Engineer: The target is a bacterial protein containing a nucleotidyltransferase domain.

Its sequence, possibly just one domain, is: MDLKPEHRRIICDIFATHLPDREVRLFGSRATGTAKPNSDIDLVVMGDDPLPLTTMRILRDSFDDSDLPFQVDLVDWVETSEEFRKIIETTAIRLIPEEIRS

The starting 63-residue minibinder is: NPPPPDELELMLRLMMRMAAFDYLDALRRVERNGGDPDDIEDAEAYMRAFKRAYRAYRALLAQ

Predicted starting complex, target first:
Amino acid sequence: MDLKPEHRRIICDIFATHLPDREVRLFGSRATGTAKPNSDIDLVVMGDDPLPLTTMRILRDSFDDSDLPFQVDLVDWVETSEEFRKIIETTAIRLIPEEIRS
Amino acid sequence: NPPPPDELELMLRLMMRMAAFDYLDALRRVERNGGDPDDIEDAEAYMRAFKRAYRAYRALLAQ
Repeated sequence: MDLKPEHRRIICDIFATHLPDREVRLFGSRATGTAKPNSDIDLVVMGDDPLPLTTMRILRDSFDDSDLPFQVDLVDWVETSEEFRKIIETTAIRLIPEEIRS
Repeated sequence: NPPPPDELELMLRLMMRMAAFDYLDALRRVERNGGDPDDIEDAEAYMRAFKRAYRAYRALLAQ
């Protein structure tokens, strides 16, 4: 994945604060090795239930306020279409949890 | 005049399906052709087209 450890830590800290119990995957150009220096960070939140709109807003605001120098595009898996799920299932890399046992 | 909601939904799903197929095909070309810049540009363009159709689809469902 094309994501610096420092930026990965910022993402993990934000999710640990606001949504600690969901798997998060990286998709798009940073997952497929096709990123340009200024490419967006594309994240999808996995799960069986839709995220509350307030949670999505808090996460998006937290990323906007962070030191990440890229735009974060945050998607809810449950609310994706069949076509979007095909892209994610084909290309996405698990980002969170980093370590299940430790 | 915009199409009726049920026709618009089908159109947006078709647009998403086509863009998703083209995106995945462009990614296969990136791998096959060793990261050719034209294939990478295609993949990025198809992902943008997909996201635009997806956001319109989501907005329609919220009505």

Where does it sit?

Analyst: Two binder helices lie across a site that includes the target's hydrophobic F84 and I87 and several acidic residues. Every structure and outcome here is predicted, and none rests on binding measurements.

Engineer: Y57, on binder helix 2, only grazes target S81. Does Y57W improve binding?

Analyst: Yes, predicted binding goes up. Tryptophan rests against S81, probably because its larger ring reaches further. This mutant becomes the incumbent, the design that further mutations build on.

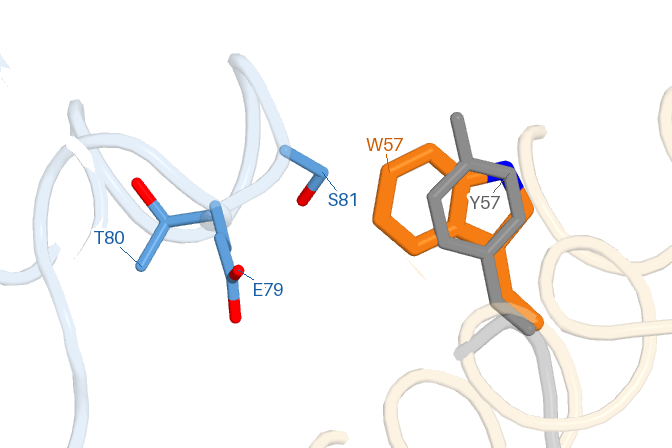
Y57W near target E79, T80 and S81, with the old side chain gray, the new orange and target residues blue. Each close-up shows one of several predicted models, with close polar atoms joined by dashes; the text follows the consensus of the predictions, so the two can differ.

Engineer: Binder L24 touches target K86 and T90, while K51 forms salt bridges with target D42 and D73. Does L24Q with K51N undermine the incumbent?

Analyst: Yes, predicted binding falls sharply, and no reliable pose emerges. Losing the charge pairs or the hydrophobic contact could explain it, but the two are not separated.

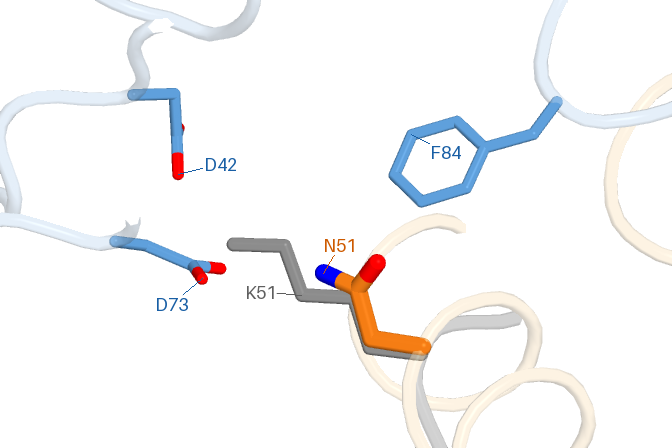
K51N, overlaid on the earlier pose, near target D42, D73 and F84.

Engineer: Binder W57 rests on target S81. How does W57F affect the thermodynamic favourability of binding?

Analyst: It drops steeply in the prediction, leaving the binder's placement uncertain. Phenylalanine lacks tryptophan's reach and the polar group that both tryptophan and tyrosine offer, which may matter beside this polar loop.

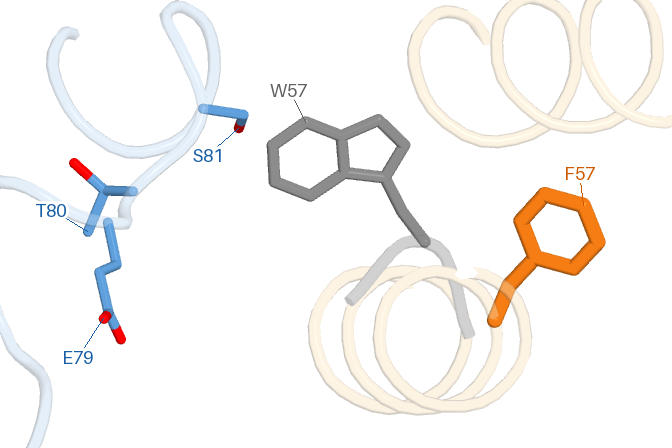
W57F, overlaid on the earlier pose, near target E79, T80 and S81.

Engineer: A20, on binder helix 1, meets target I87. What is the net effect of A20V?

Analyst: A large predicted loss in binding, with no dependable pose. Branched valine may crowd a snug spot, at least while the neighbouring side chains stay unchanged.

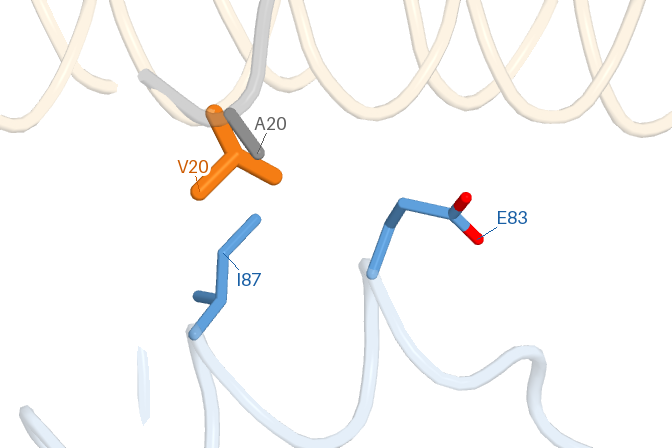
A20V, overlaid on the earlier pose, near target E83 and I87.

Engineer: Y54, on binder helix 2, lies against target T80 and F84. Any binding penalty from Y54V?

Analyst: Yes, a heavy predicted penalty. Valine makes no consistent target contact, suggesting it is too short to replace a ring.

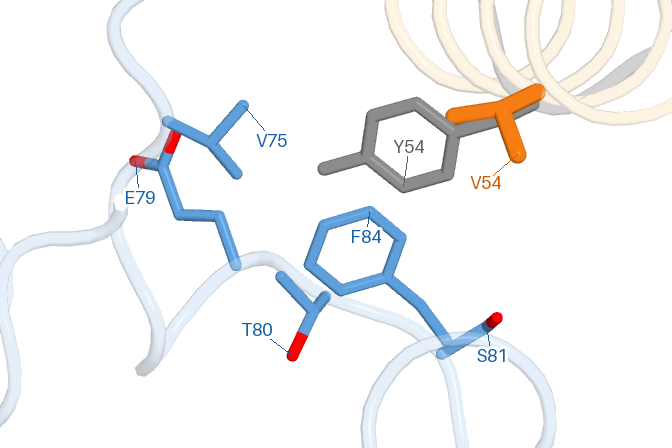
Y54V near target T80, S81 and F84.

Engineer: Binder L27 touches target T32, and E41 pairs with target K36. Weaker or stronger with L27Q and E41D?

Analyst: Much weaker in the prediction, with no trustworthy pose. Glutamine may spoil a nonpolar contact, or shorter aspartate may pair less easily; neither can be singled out.

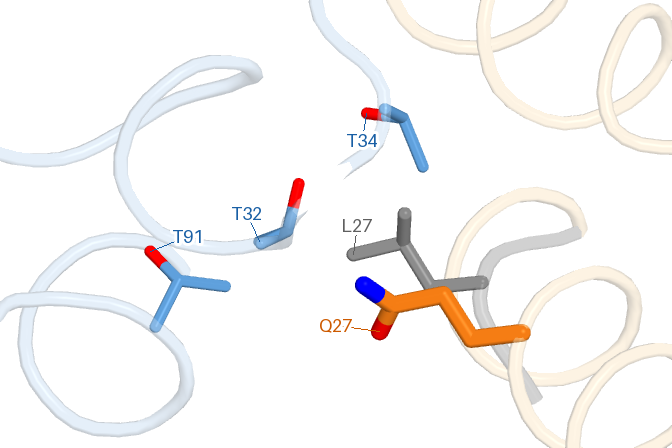
L27Q, overlaid on the earlier pose, near target T32, T34 and T91.

Engineer: Back to binder Y54, against target T80 and F84. Does Y54H make it bind better?

Analyst: Yes, predicted binding rises greatly, making this the incumbent. Histidine touches target S81 and F84 and hydrogen-bonds to the S81 backbone, while binder M47 gains contact with target F27. A compact polar ring may suit this loop.

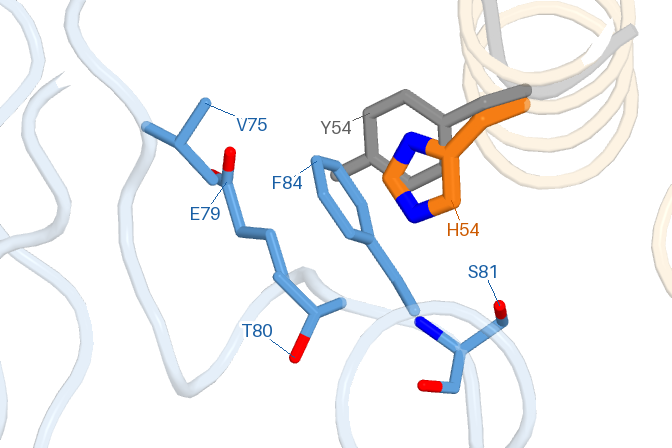
Y54H near target T80, S81 and F84.

Engineer: L24, on binder helix 1, contacts target T90. Does L24F undermine what the incumbent does well?

Analyst: No, it is predicted to keep pace. Phenylalanine reaches target I87 as well as T90, so there seems to be room for bulk but no reward. Leucine stays.

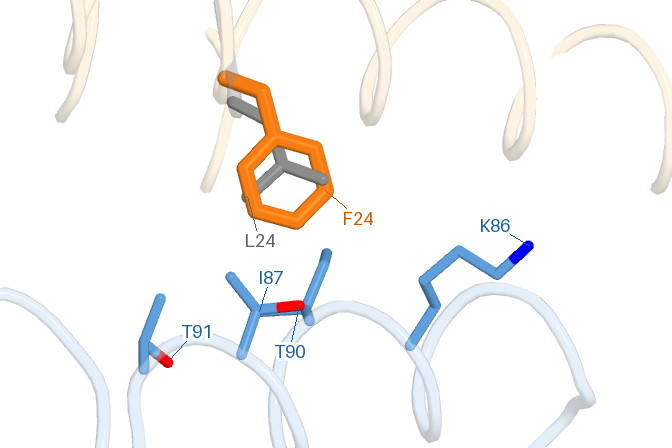
L24F near target I87 and T90.

Engineer: Binder M16 lies on target S81 and E83, while E41 currently has no stable partner. How do M16R and E41D affect the favourability of binding?

Analyst: Computed favourability falls a long way. D41 pairs with target K36, but R16 only skims methionine's partners. Binder R13 loses its salt bridges to target E82 and E83, and H54 loses its backbone hydrogen bond. Arginine may disturb its neighbours, though its effect is not isolated.

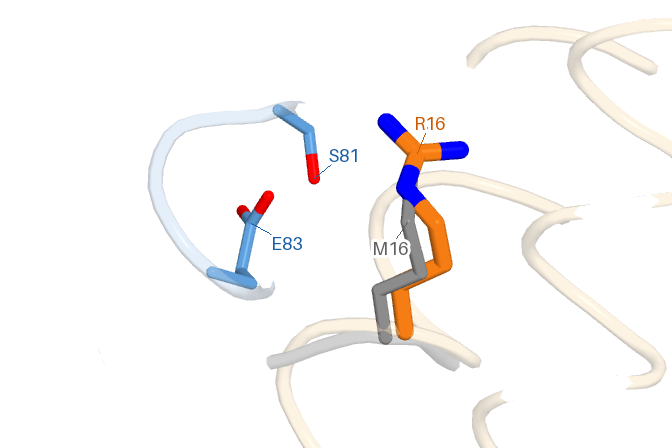
M16R near target S81 and E83.

Engineer: R17, on binder helix 1, just brushes target E83. What is the net effect of R17N?

Analyst: Essentially none on predicted binding. Asparagine makes equally slight contact, suggesting a peripheral position. Arginine stays.

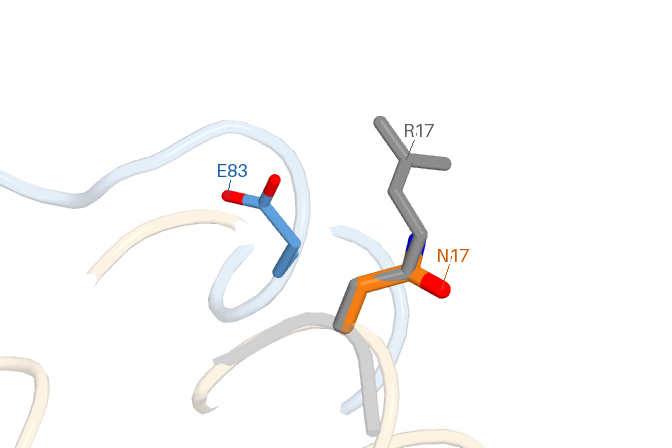
R17N near target E83.

Engineer: Y23, on binder helix 1, leans on target I87. Any penalty from Y23R?

Analyst: Yes, a severe predicted penalty, and the pose becomes uncertain. A flexible, charged side chain probably covers isoleucine less well than an aromatic ring.

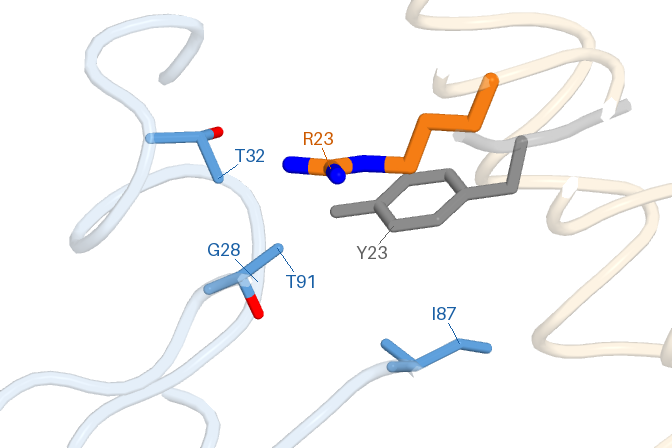
Y23R, overlaid on the earlier pose, near target G28, T32, I87 and T91.

Engineer: Binder W57 now touches target T80 and S81. Weaker or stronger with the reversal, W57Y?

Analyst: Weaker, as modelled. Tyrosine keeps S81 but loses T80, supporting the idea that tryptophan's broader ring covers this loop better.

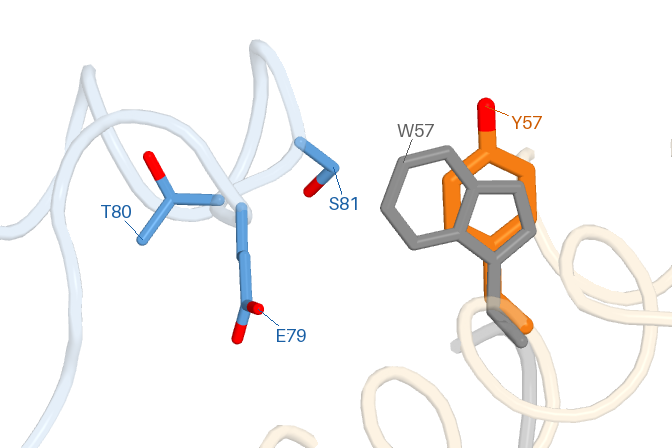
W57Y near target E79, T80 and S81.

Engineer: Binder R13 forms salt bridges with target E82 and E83, and E44 both packs and pairs with target K36. Do R13H and E44D improve binding?

Analyst: Yes, predicted binding goes up, and both enter the incumbent. H13 touches and hydrogen-bonds to E83, while D44 keeps the K36 salt bridge. Shorter side chains may cost less to hold still, but neither earns the credit alone.

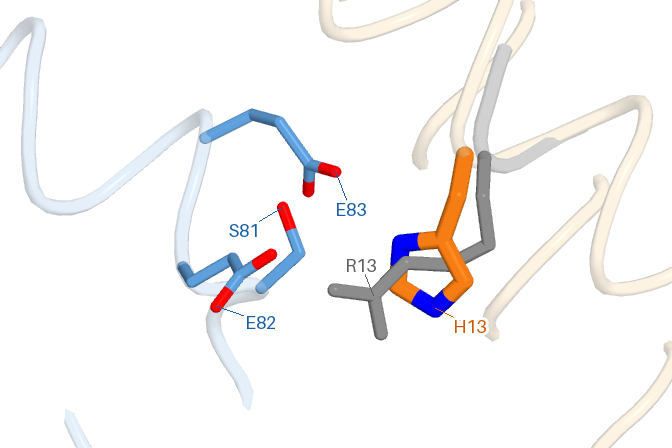
R13H near target S81, E82 and E83.

Engineer: R58, on binder helix 2, lies against target E79 in a salt bridge. Does R58T undermine the incumbent?

Analyst: No, predicted binding holds level, although threonine has no lasting target contact. Perhaps water competes for those charges, making the bridge worth little. R58 is retained.

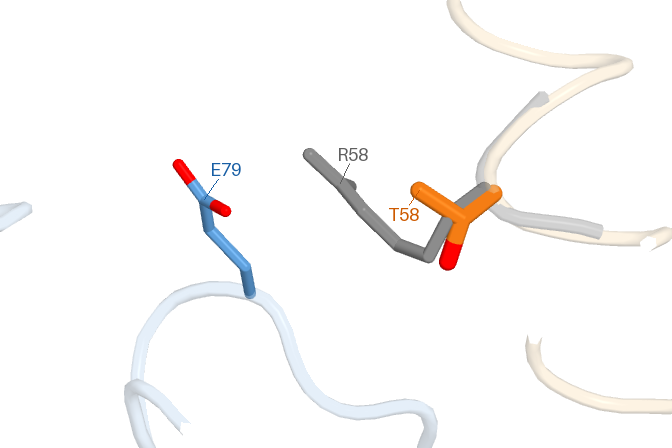
R58T near target E79.

Engineer: Binder R17 grazes target E82 and E83. How does R17F affect the favourability of binding?

Analyst: It is about unchanged in the prediction. Phenylalanine hardly reaches E83, and binder H13 stops packing against that residue. Position 17 again looks peripheral, and the incumbent stands.

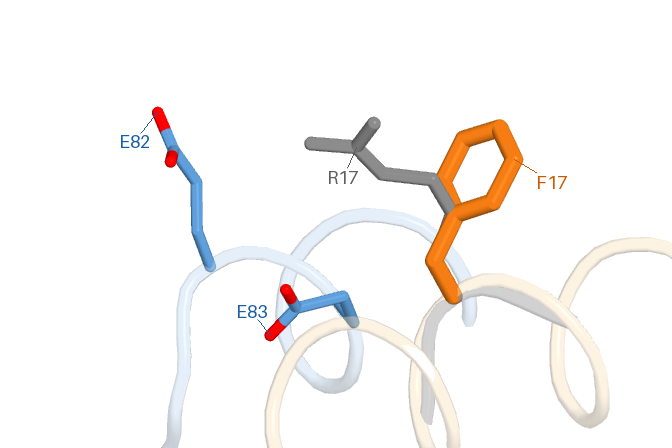
R17F near target E82 and E83.

Engineer: Binder A20 meets target I87, and F50 sits against target E83, F84 and I87. What is the net effect of A20I with F50A?

Analyst: A net loss in predicted binding. I20 takes over phenylalanine's partners, while A50 keeps only F84. Binder M47 shifts from target F27 to I87, and K51 gains target F84, but L27 loses target T32, H54 stops packing against target S81, and R48 nears the like-charged target K36. Isoleucine may fill the vacated space at the cost of disturbing the wider fit.

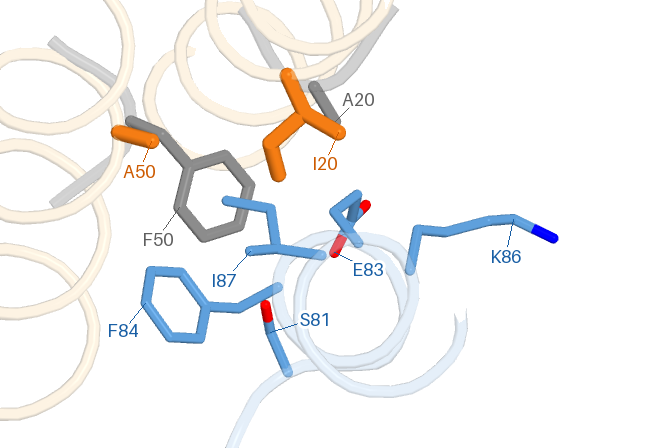
A20I and F50A near target E83, F84 and I87.

Engineer: Binder H54 touches target S81 and F84 and hydrogen-bonds to the S81 backbone. Any penalty from H54Y?

Analyst: None predicted, and no bonus either, so histidine stays. Tyrosine contacts target T80 and F84 and bonds to the target's E79 backbone instead. Either ring apparently serves here; the contacts do not explain why histidine's earlier advantage disappears.

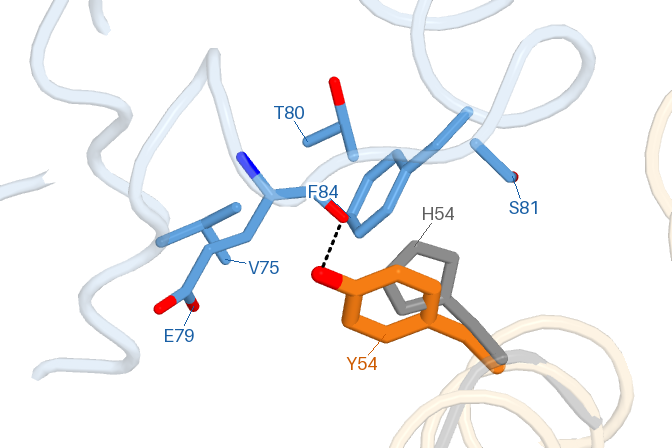
H54Y near target E79, T80, S81 and F84.

Engineer: Which design comes out best overall?

Analyst: The one carrying R13H, E44D, Y54H and Y57W. It is predicted to bind far better than the start, with a confidently modelled interface.

Its sequence is: NPPPPDELELMLHLMMRMAAFDYLDALRRVERNGGDPDDIEDADAYMRAFKRAHRAWRALLAQ

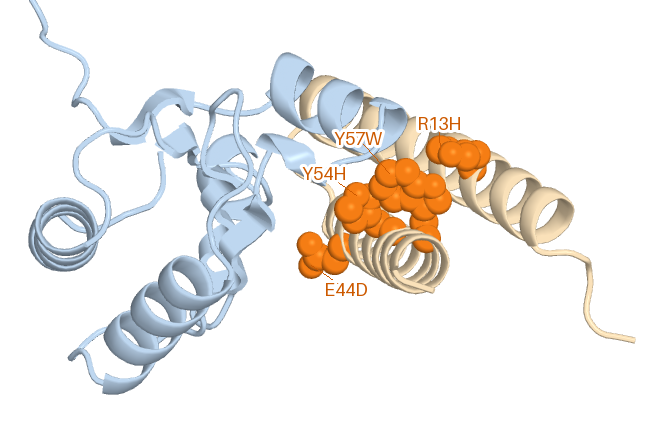
The final complex, with the target pale blue, the binder pale orange and side chains changed from the start as orange spheres.

Engineer: What does this target want from a binder?

Analyst: The predictions favor hydrophobic cover for target F84 and I87, with a small binder A20 alongside aromatic Y23 and F50. At the target's T80 and S81 loop, they favor tryptophan at binder position 57 and a ring at 54 that can hydrogen-bond to backbone, either histidine or tyrosine.

With less certainty, because the evidence comes from paired mutations, they favor nonpolar M16 and L27 on the binder, positive K51 facing target D42 and D73, and H13 with D44 facing target E83 and K36 respectively. Binder positions 17 and 58 tolerate the replacements tried, and 24 accepts leucine or phenylalanine.

They argue against valine at binder position 20 or 54, arginine at 23, smaller rings at 57, and moving bulk from 50 to 20. An extra contact alone does not guarantee better predicted binding.